A methionine on a helix was the most distinctive residue of this site, a greasy patch among polar and charged neighbours. It belonged to the target, a phage resistance protein from Lacticaseibacillus, and the binder was a 121-residue nanobody. Every structure and effect described here was predicted, and none was measured.

Target sequence: MPRKSRKMPYKKIIAIYCEGESEKAYFKMLKRKYHAANVHVHSPKLVITSVGLSGMSLLKKAFQKVQRLKSNEQAEEVYVVFDRDSLGPSEIADCRRFAMQHNMSIISQMSILKSGS

Starting nanobody: EVQLVESGGGLVQPGGSLRLSCAASGRTFSIAANGWFRQAPGKGRELVASIYVRDGGTYYPDSVEGRFTISRDNAKRMVYLQMNSLRAEDTAVYYCAARVPLAEDVYRTYWGQGTQVTVSS

A model of the two together, with the target as the first chain:
Amino acid sequence: MPRKSRKMPYKKIIAIYCEGESEKAYFKMLKRKYHAANVHVHSPKLVITSVGLSGMSLLKKAFQKVQRLKSNEQAEEVYVVFDRDSLGPSEIADCRRFAMQHNMSIISQMSILKSGS
Amino acid sequence: EVQLVESGGGLVQPGGSLRLSCAASGRTFSIAANGWFRQAPGKGRELVASIYVRDGGTYYPDSVEGRFTISRDNAKRMVYLQMNSLRAEDTAVYYCAARVPLAEDVYRTYWGQGTQVTVSS
């Protein structure tokens, strides 16, 4: 008698939404370096999407895309990438509130570079 | 590290109430926000409540606004979800989440294993 086996849970997924193709290429490069450095570690799947928007528009669009993910595509972490320092204080505050309310993180391109120092 | 354990799920009739609990352990002083998510069979994971630790500000989507309430008891390291006027469409696995800062505006999310809520006659 055959027994039906249970499928293993899907991999932990980290979603990255960025403005353009240059940011996408940068994260794809980091993805390759991370994989090479951690071949013996169960690493999360990185899903990188360029959207062509920035700031609040990018945040809103990223949230819409997250809401449409299928059950096997659900992201455990959502990162939204844009230049935070190009925004005025009111716009920054709005973006932070929206991101916190919708379980998203903001990464500035300059913050990535500074974390390396 | 933060560990989260949900409890309080079960079977309840339509119109009933249920209170979910989430016990946090580990470096809980680092938690910046808590949330509750749910996932029904075949559907994506939906945020149903969040609360900021700093100012107690809350968020609810329209689907649960006025029926669900998130709260914290910091002394007990507990987060709660009070669910009232339950409907069949509220049937799902409910997950507790905690967000811990890694850097400015960047967080790591810790998840519990979930607790089943079934709303059925």

Numbering runs sequentially along each chain and follows no antibody scheme. In the starting model, the methionine, target M100, lay against binder A33, Y52 and Y107. From CDR3, R99 hydrogen-bonded to target N103, M104 and S105, while E104 and D105 formed salt bridges with target R84 and R96. The framework also took part, with F37 against target N103 and R45 against target Q74.

All substitutions were in the nanobody, and each round was made on and compared with the template, meaning the best design up to that point.

## Round 1: F29S

F29, in CDR1, had no steady contact with the target. With serine there, predicted binding was stronger, and this variant became the template.

S29 made no steady contact either. Elsewhere, the backbones of framework G42 and L47 gained hydrogen bonds to target S71 and Q67, and Y52 met target R97, while D105 lost its packing on target R96 and its contacts with I106. The benefit was presumably indirect, perhaps a change in how the nanobody settled.

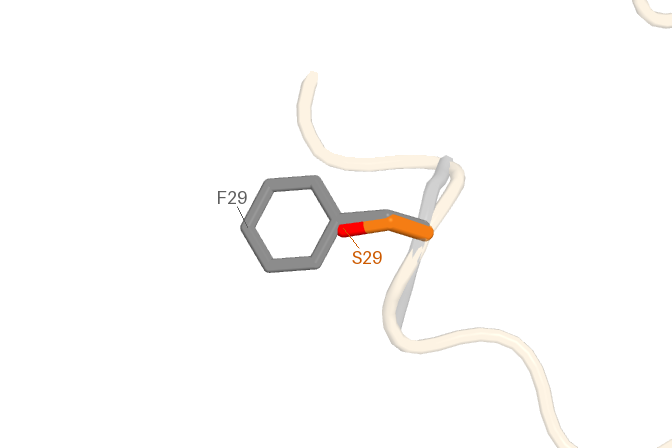
F29S, with the old binder laid onto the new pose and no target residue near enough to draw; close-ups show old side chains in gray, new ones in orange and target residues in blue. In every panel, a dashed line is a polar contact in that particular model; the text counts only contacts that most of the models share.

## Round 2: G57S and R99K

G57, in CDR2, made a backbone hydrogen bond to target Q101. R99 bonded to the backbone of target A99, M100 and M104, and also to N103 and S105. Predicted binding was far weaker for the pair.

No reliable pose emerged. Lysine keeps the charge but lacks arginine's broad fan of hydrogen-bond donors, which may have mattered, though G57S could have contributed.

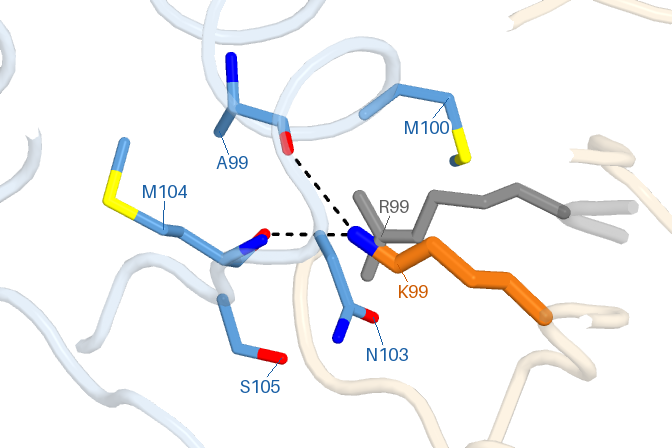
R99K with target A99, M100, N103, M104 and S105.

## Round 3: R54S

R54 sat in CDR2 without any consistent target partner. Replacing it made predicted binding much weaker.

Serine found no partner either. The backbone bonds from framework G42, G44 and L47 to target S71, L69 and Q67 disappeared, while D105 regained its bond to target I106. Local contacts did not explain the loss.

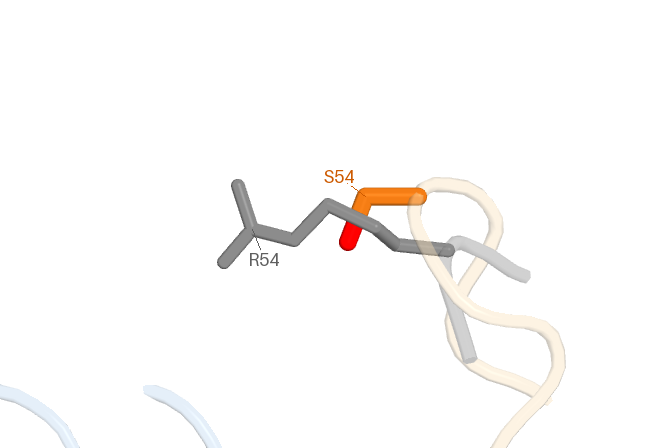
R54S, with no target residue close enough to draw.

## Round 4: S50K and E104F

S50, in CDR2, hydrogen-bonded to the backbone of target Q101, and E104 paired with target R84 and R96. The double substitution gave far weaker predicted binding.

The complex could not be modelled with confidence. Lysine may have been too long for the serine's place, and phenylalanine could not form salt bridges, but the two effects were not separable.

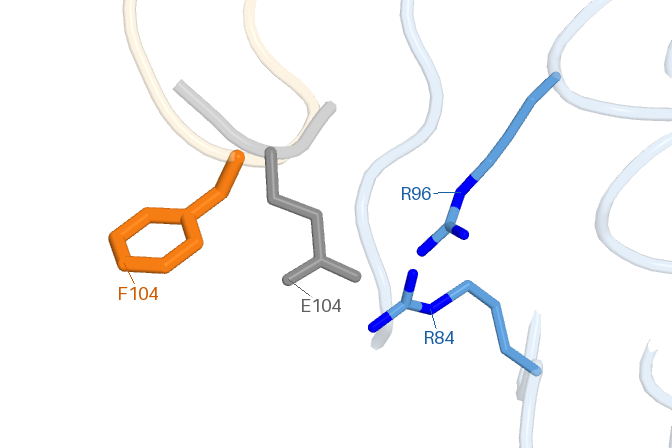
E104F laid onto the earlier pose, with target R84 and R96.

## Round 5: D105Y and Y107Q

In CDR3, D105 formed salt bridges with target R84 and R96, and Y107 rested on target M100 and S105. Predicted binding came out much weaker.

There was no dependable pose to inspect. Losing an acid beside two arginines could have been costly, as could losing an aromatic ring over the methionine.

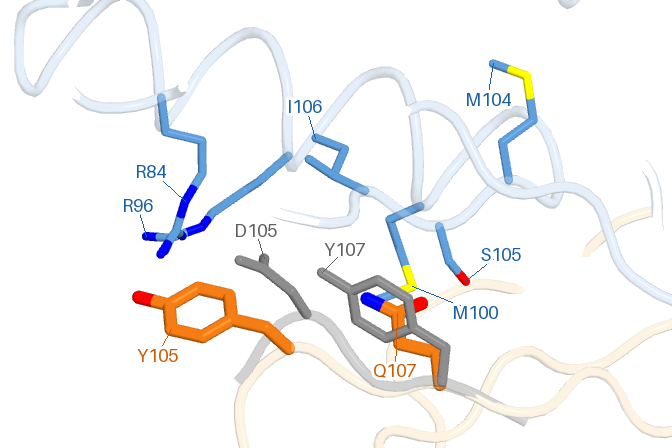
D105Y and Y107Q laid onto the earlier pose, with target R84, R96, M100 and S105 among the residues drawn.

## Round 6: Y59P and R99L

Y59, in CDR2, lay against target F63 and H102, while R99 held its network around target M100 and N103. Together, the substitutions left predicted binding far weaker.

The binder found no convincing placement. Leucine's side chain cannot hydrogen-bond, and proline both removes the aromatic ring and constrains the backbone, so either may have been responsible.

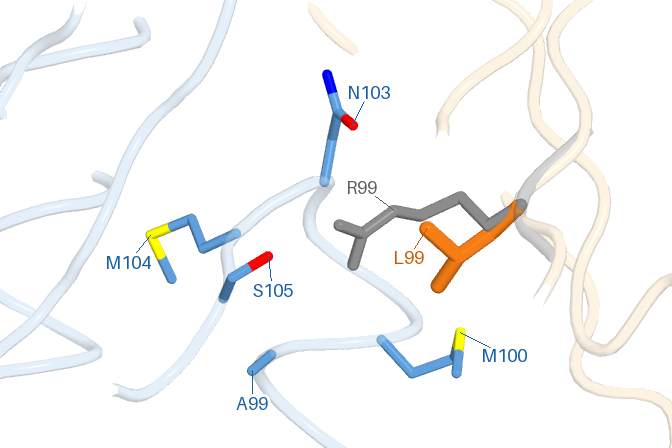
R99L laid onto the earlier pose, with target A99, M100, N103, M104 and S105.

## Round 7: A32I and R99Y

A32, in CDR1, touched target M100, the same residue whose backbone R99 bonded to. Much weaker binding was predicted for this variant.

Its pose was uncertain. Isoleucine might have crowded the methionine, and tyrosine's single hydroxyl was unlikely to replace arginine's several donors.

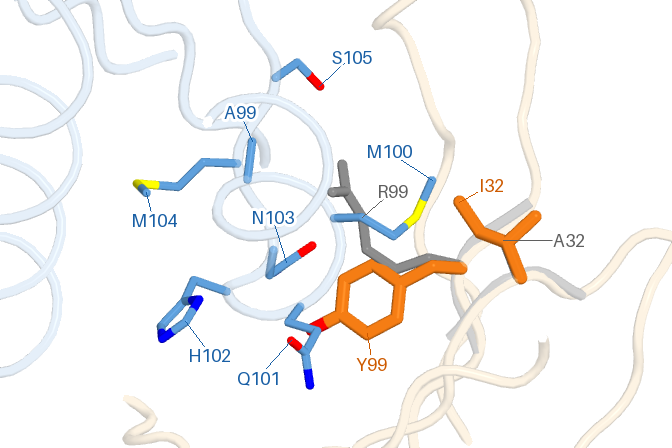
R99Y and A32I laid onto the earlier pose, with target residues A99 through S105.

## Round 8: D55E and E104R

D55, in CDR2, formed a salt bridge with target R97, and E104 did so with target R84 and R96. Predicted binding was far weaker.

The pose shifted, E55 had no steady contact, and R104 put a positive charge near both target R84 and R96. The G42 and G44 backbone bonds were also lost. Repulsion was a likely contributor, although the longer acid at 55 may have added to the damage.

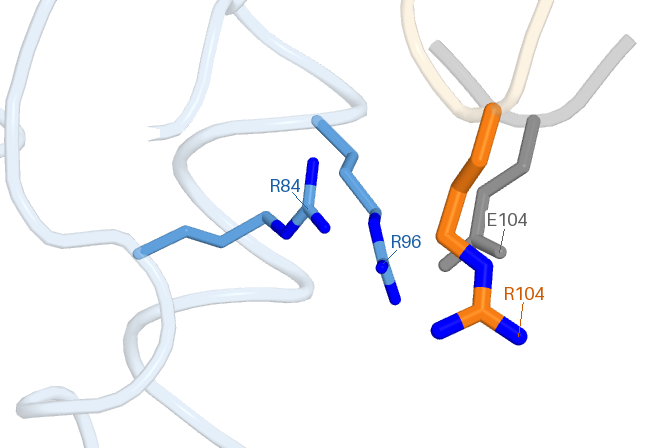
E104R with target R84 and R96.

## Round 9: R99Y

This time R99, with its bonds to target A99, M100, N103, M104 and S105, was replaced alone. Tyrosine made predicted binding much weaker.

No trustworthy pose resulted, so R99Y was damaging even without A32I. Together with the lysine and leucine variants, this suggested a need for arginine's reach and multiple donors.

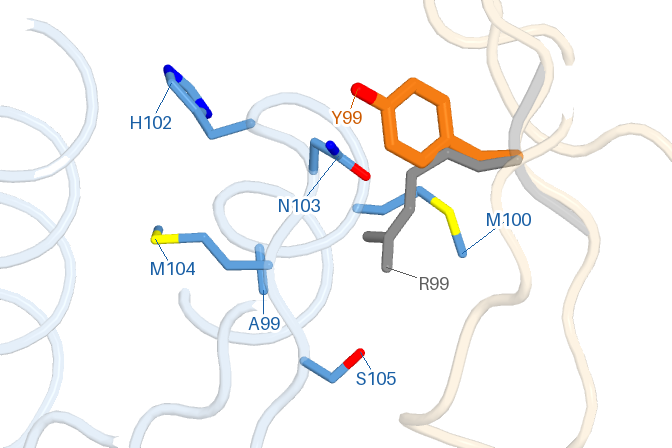
R99Y laid onto the earlier pose, with target A99, M100, H102, N103, M104 and S105.

## Round 10: T109A

T109, late in CDR3, hydrogen-bonded to target N103. With alanine in its place, predicted binding was far weaker.

The model did not settle on a clear pose. Alanine removed both the hydroxyl and the branched shape of threonine, either of which may have helped hold the loop against the target.

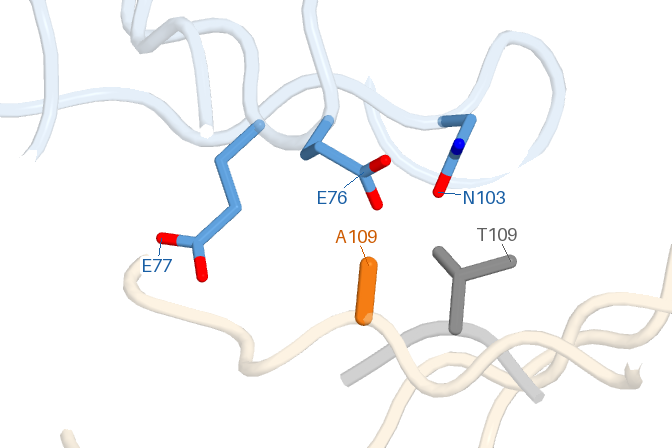
T109A with target E76, E77 and N103.

## Round 11: D55I and Y107S

D55 paired with target R97, and Y107 covered target M100 and S105. Changing both led to much weaker predicted binding.

The variant could not be placed reliably. It gave up a salt bridge and a large packing surface at once, so the loss could not be assigned to either.

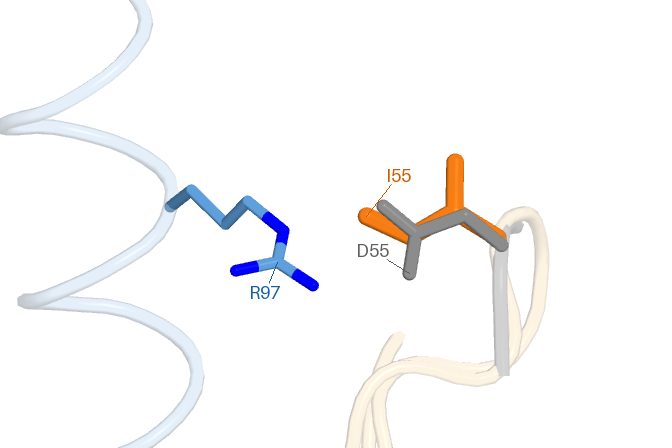
D55I laid onto the earlier pose, with target R97.

## Round 12: Y59N

Y59, which leaned on target F63 and H102, was now changed alone. Predicted binding proved far weaker.

No well-defined complex was obtained. A short amide probably could not supply the broad surface that tyrosine offered to those two rings.

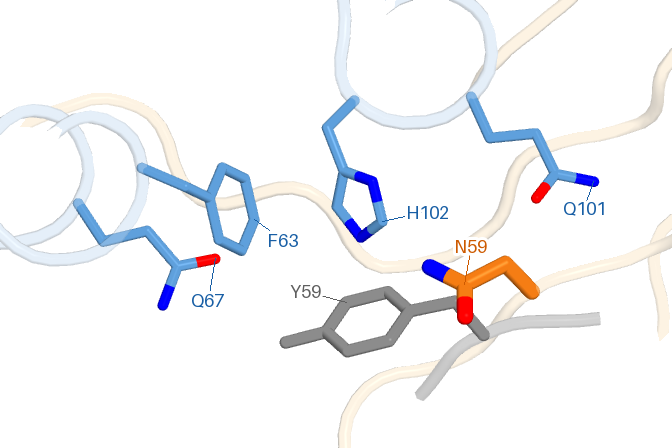
Y59N with target F63, Q67, Q101 and H102.

## Round 13: T109S

T109, the hydrogen-bond partner of target N103, became serine, which differs by one methyl group. The result was much weaker predicted binding.

S109 kept the bond to N103 and added bonds to target E77, but G42 and L47 lost their backbone bonds and Y52 left target R97. A hydroxyl was apparently not enough. Given the alanine result too, threonine's branching may have helped shape CDR3.

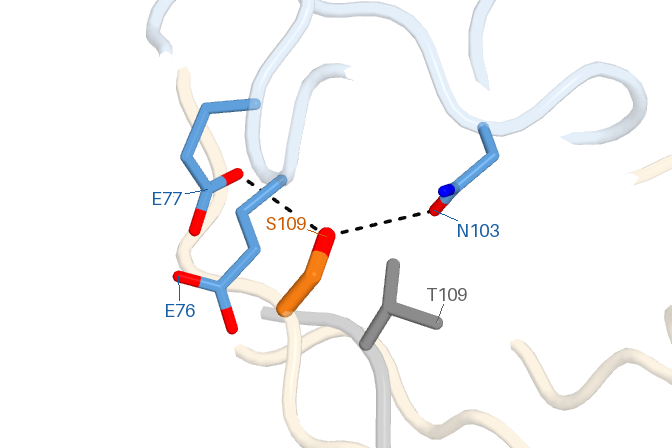
T109S with target E76, E77 and N103.

## Round 14: S50R

S50 had reached the backbone of target Q101 with its short side chain. Arginine here left predicted binding far weaker.

R50 bonded to target N103 and the M100 backbone, but the pose moved, breaking the A32 contact with M100 and the G42 and G44 backbone bonds. As with the earlier lysine, a long basic side chain seemed hard to accommodate.

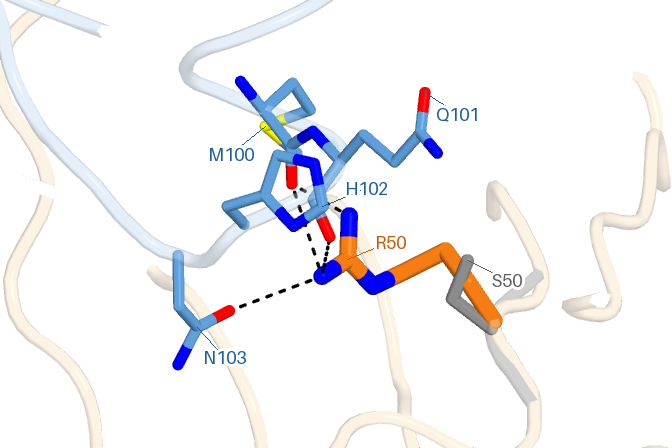
S50R, with the old binder laid onto the new pose, beside target M100, Q101, H102 and N103.

## Round 15: Y59K

Lysine replaced Y59 at its contact with target F63 and H102. Binding was predicted to be much weaker.

The pose was unresolved. Lysine has length but no flat face, and like the proline and asparagine variants it pointed to a preference for a ring with tyrosine's reach.

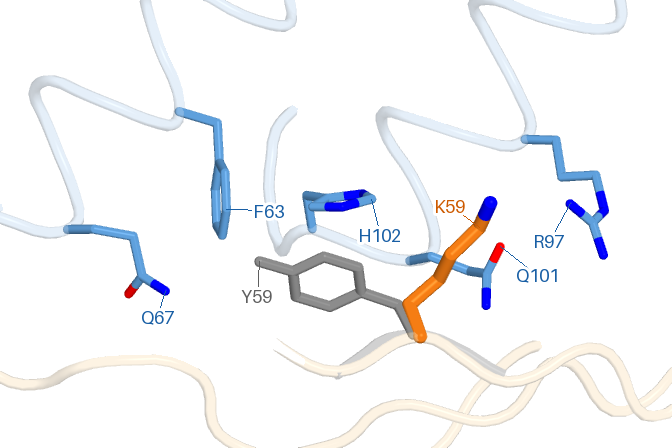
Y59K laid onto the earlier pose, with target F63, Q67, R97, Q101 and H102.

## Round 16: D55N

D55, the salt-bridge partner of target R97, became its neutral amide counterpart. Predicted binding was weaker.

N55 made no steady contact, and the G42, G44 and L47 backbone bonds were lost. Charge probably mattered here, and since glutamate had also lost the contact in its double variant, length may have mattered too.

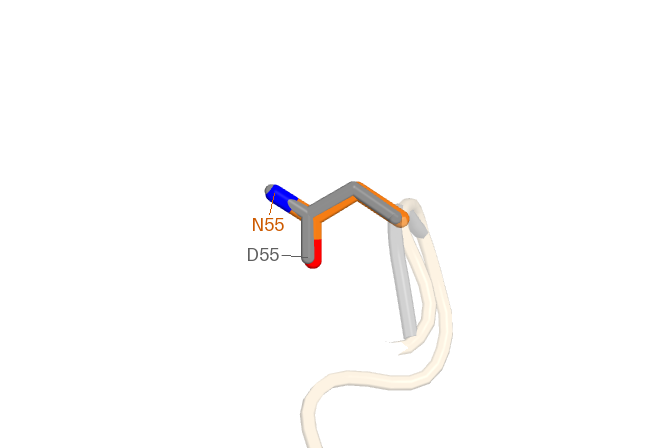
D55N, with the old binder laid onto the new pose and no target residue near enough to draw.

## Round 17: Y52I and A103S

Y52, in CDR2, lay against target R97, M100 and Q101, while A103, in CDR3, had no steady contact. The pair gave stronger predicted binding and joined F29S in the new template.

I52 touched the same three residues, and S103 stayed without a partner. D105 gained packing on target R84 and recovered its backbone bond to I106. Meanwhile, the A32 contact and G57 bond were lost, and R54 came near the like-charged target R97. Isoleucine may have suited the methionine patch, but neither substitution was tested alone.

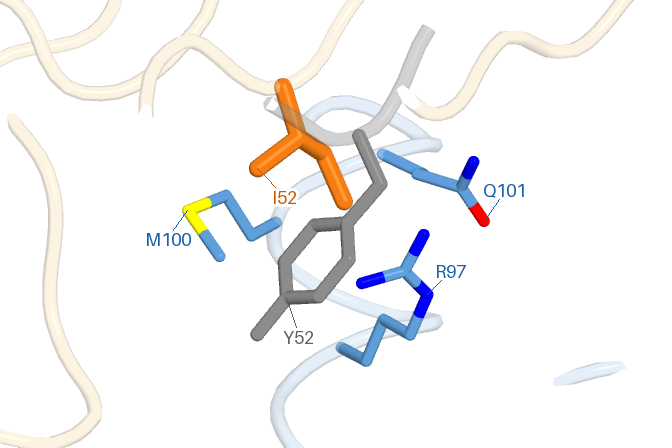
Y52I with target R97, M100 and Q101.

## Round 18: G57Q

G57 only grazed target R97 and Q101 in this template. With glutamine, predicted binding became weaker.

Q57 just brushed Q101. E104 gained a salt bridge to target R84 and R54 moved away from R97, while D105 traded packing on R84 for R96. These changes did not explain the outcome, though the CDR2 turn may have depended on glycine's flexibility.

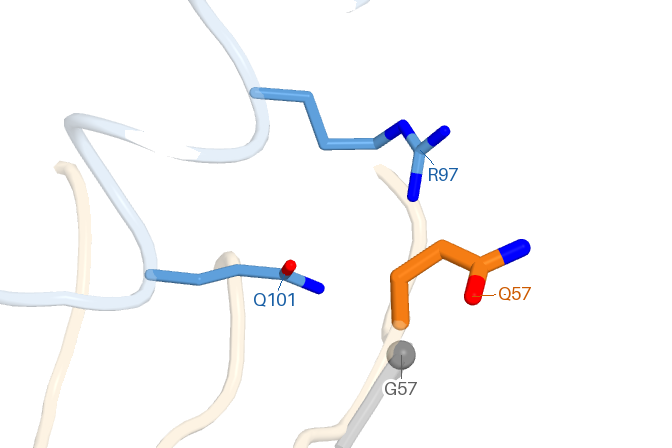
G57Q with target R97 and Q101.

## The best design

The round 17 template was best overall, carrying F29S, Y52I and A103S. Its predicted binding was far stronger than that of the starting nanobody, with moderate confidence in the modelled interface.

Final nanobody: EVQLVESGGGLVQPGGSLRLSCAASGRTSSIAANGWFRQAPGKGRELVASIIVRDGGTYYPDSVEGRFTISRDNAKRMVYLQMNSLRAEDTAVYYCAARVPLSEDVYRTYWGQGTQVTVSS

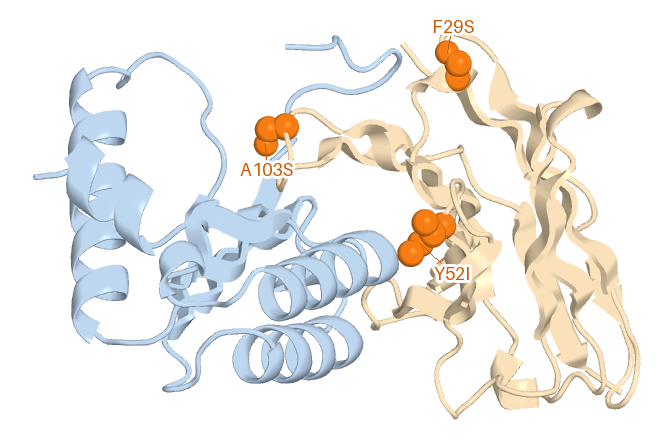
The whole final complex, with the target in pale blue, the binder in pale orange and the side chains that differ from the start as orange spheres.

## What the target wanted from a binder

The predictions favored nonpolar cover for target M100, supplied by binder A33, I52 and Y107, and arginine at binder position 99 to bond with the surrounding backbone and target N103. They favored tyrosine at 59 against target F63 and H102, a small serine at 50 beside Q101, and threonine at 109 beside N103.

Acids suited the target's arginines, with D55 facing R97, E104 facing R96, and D105 facing both R84 and R96. The evidence for 104, 105 and 107 was less direct, since they were only changed in pairs. Framework backbone bonds from G42, G44 and L47 completed the interface, and some were lost in several variants with weaker predicted binding.

The predictions argued against long basic residues at 50, positive charge at 104, a neutral residue at 55, glutamine at 57, and every replacement tried at 59, 99 and 109. They also favored keeping R54, a reminder that a residue without steady contacts was not necessarily free to change.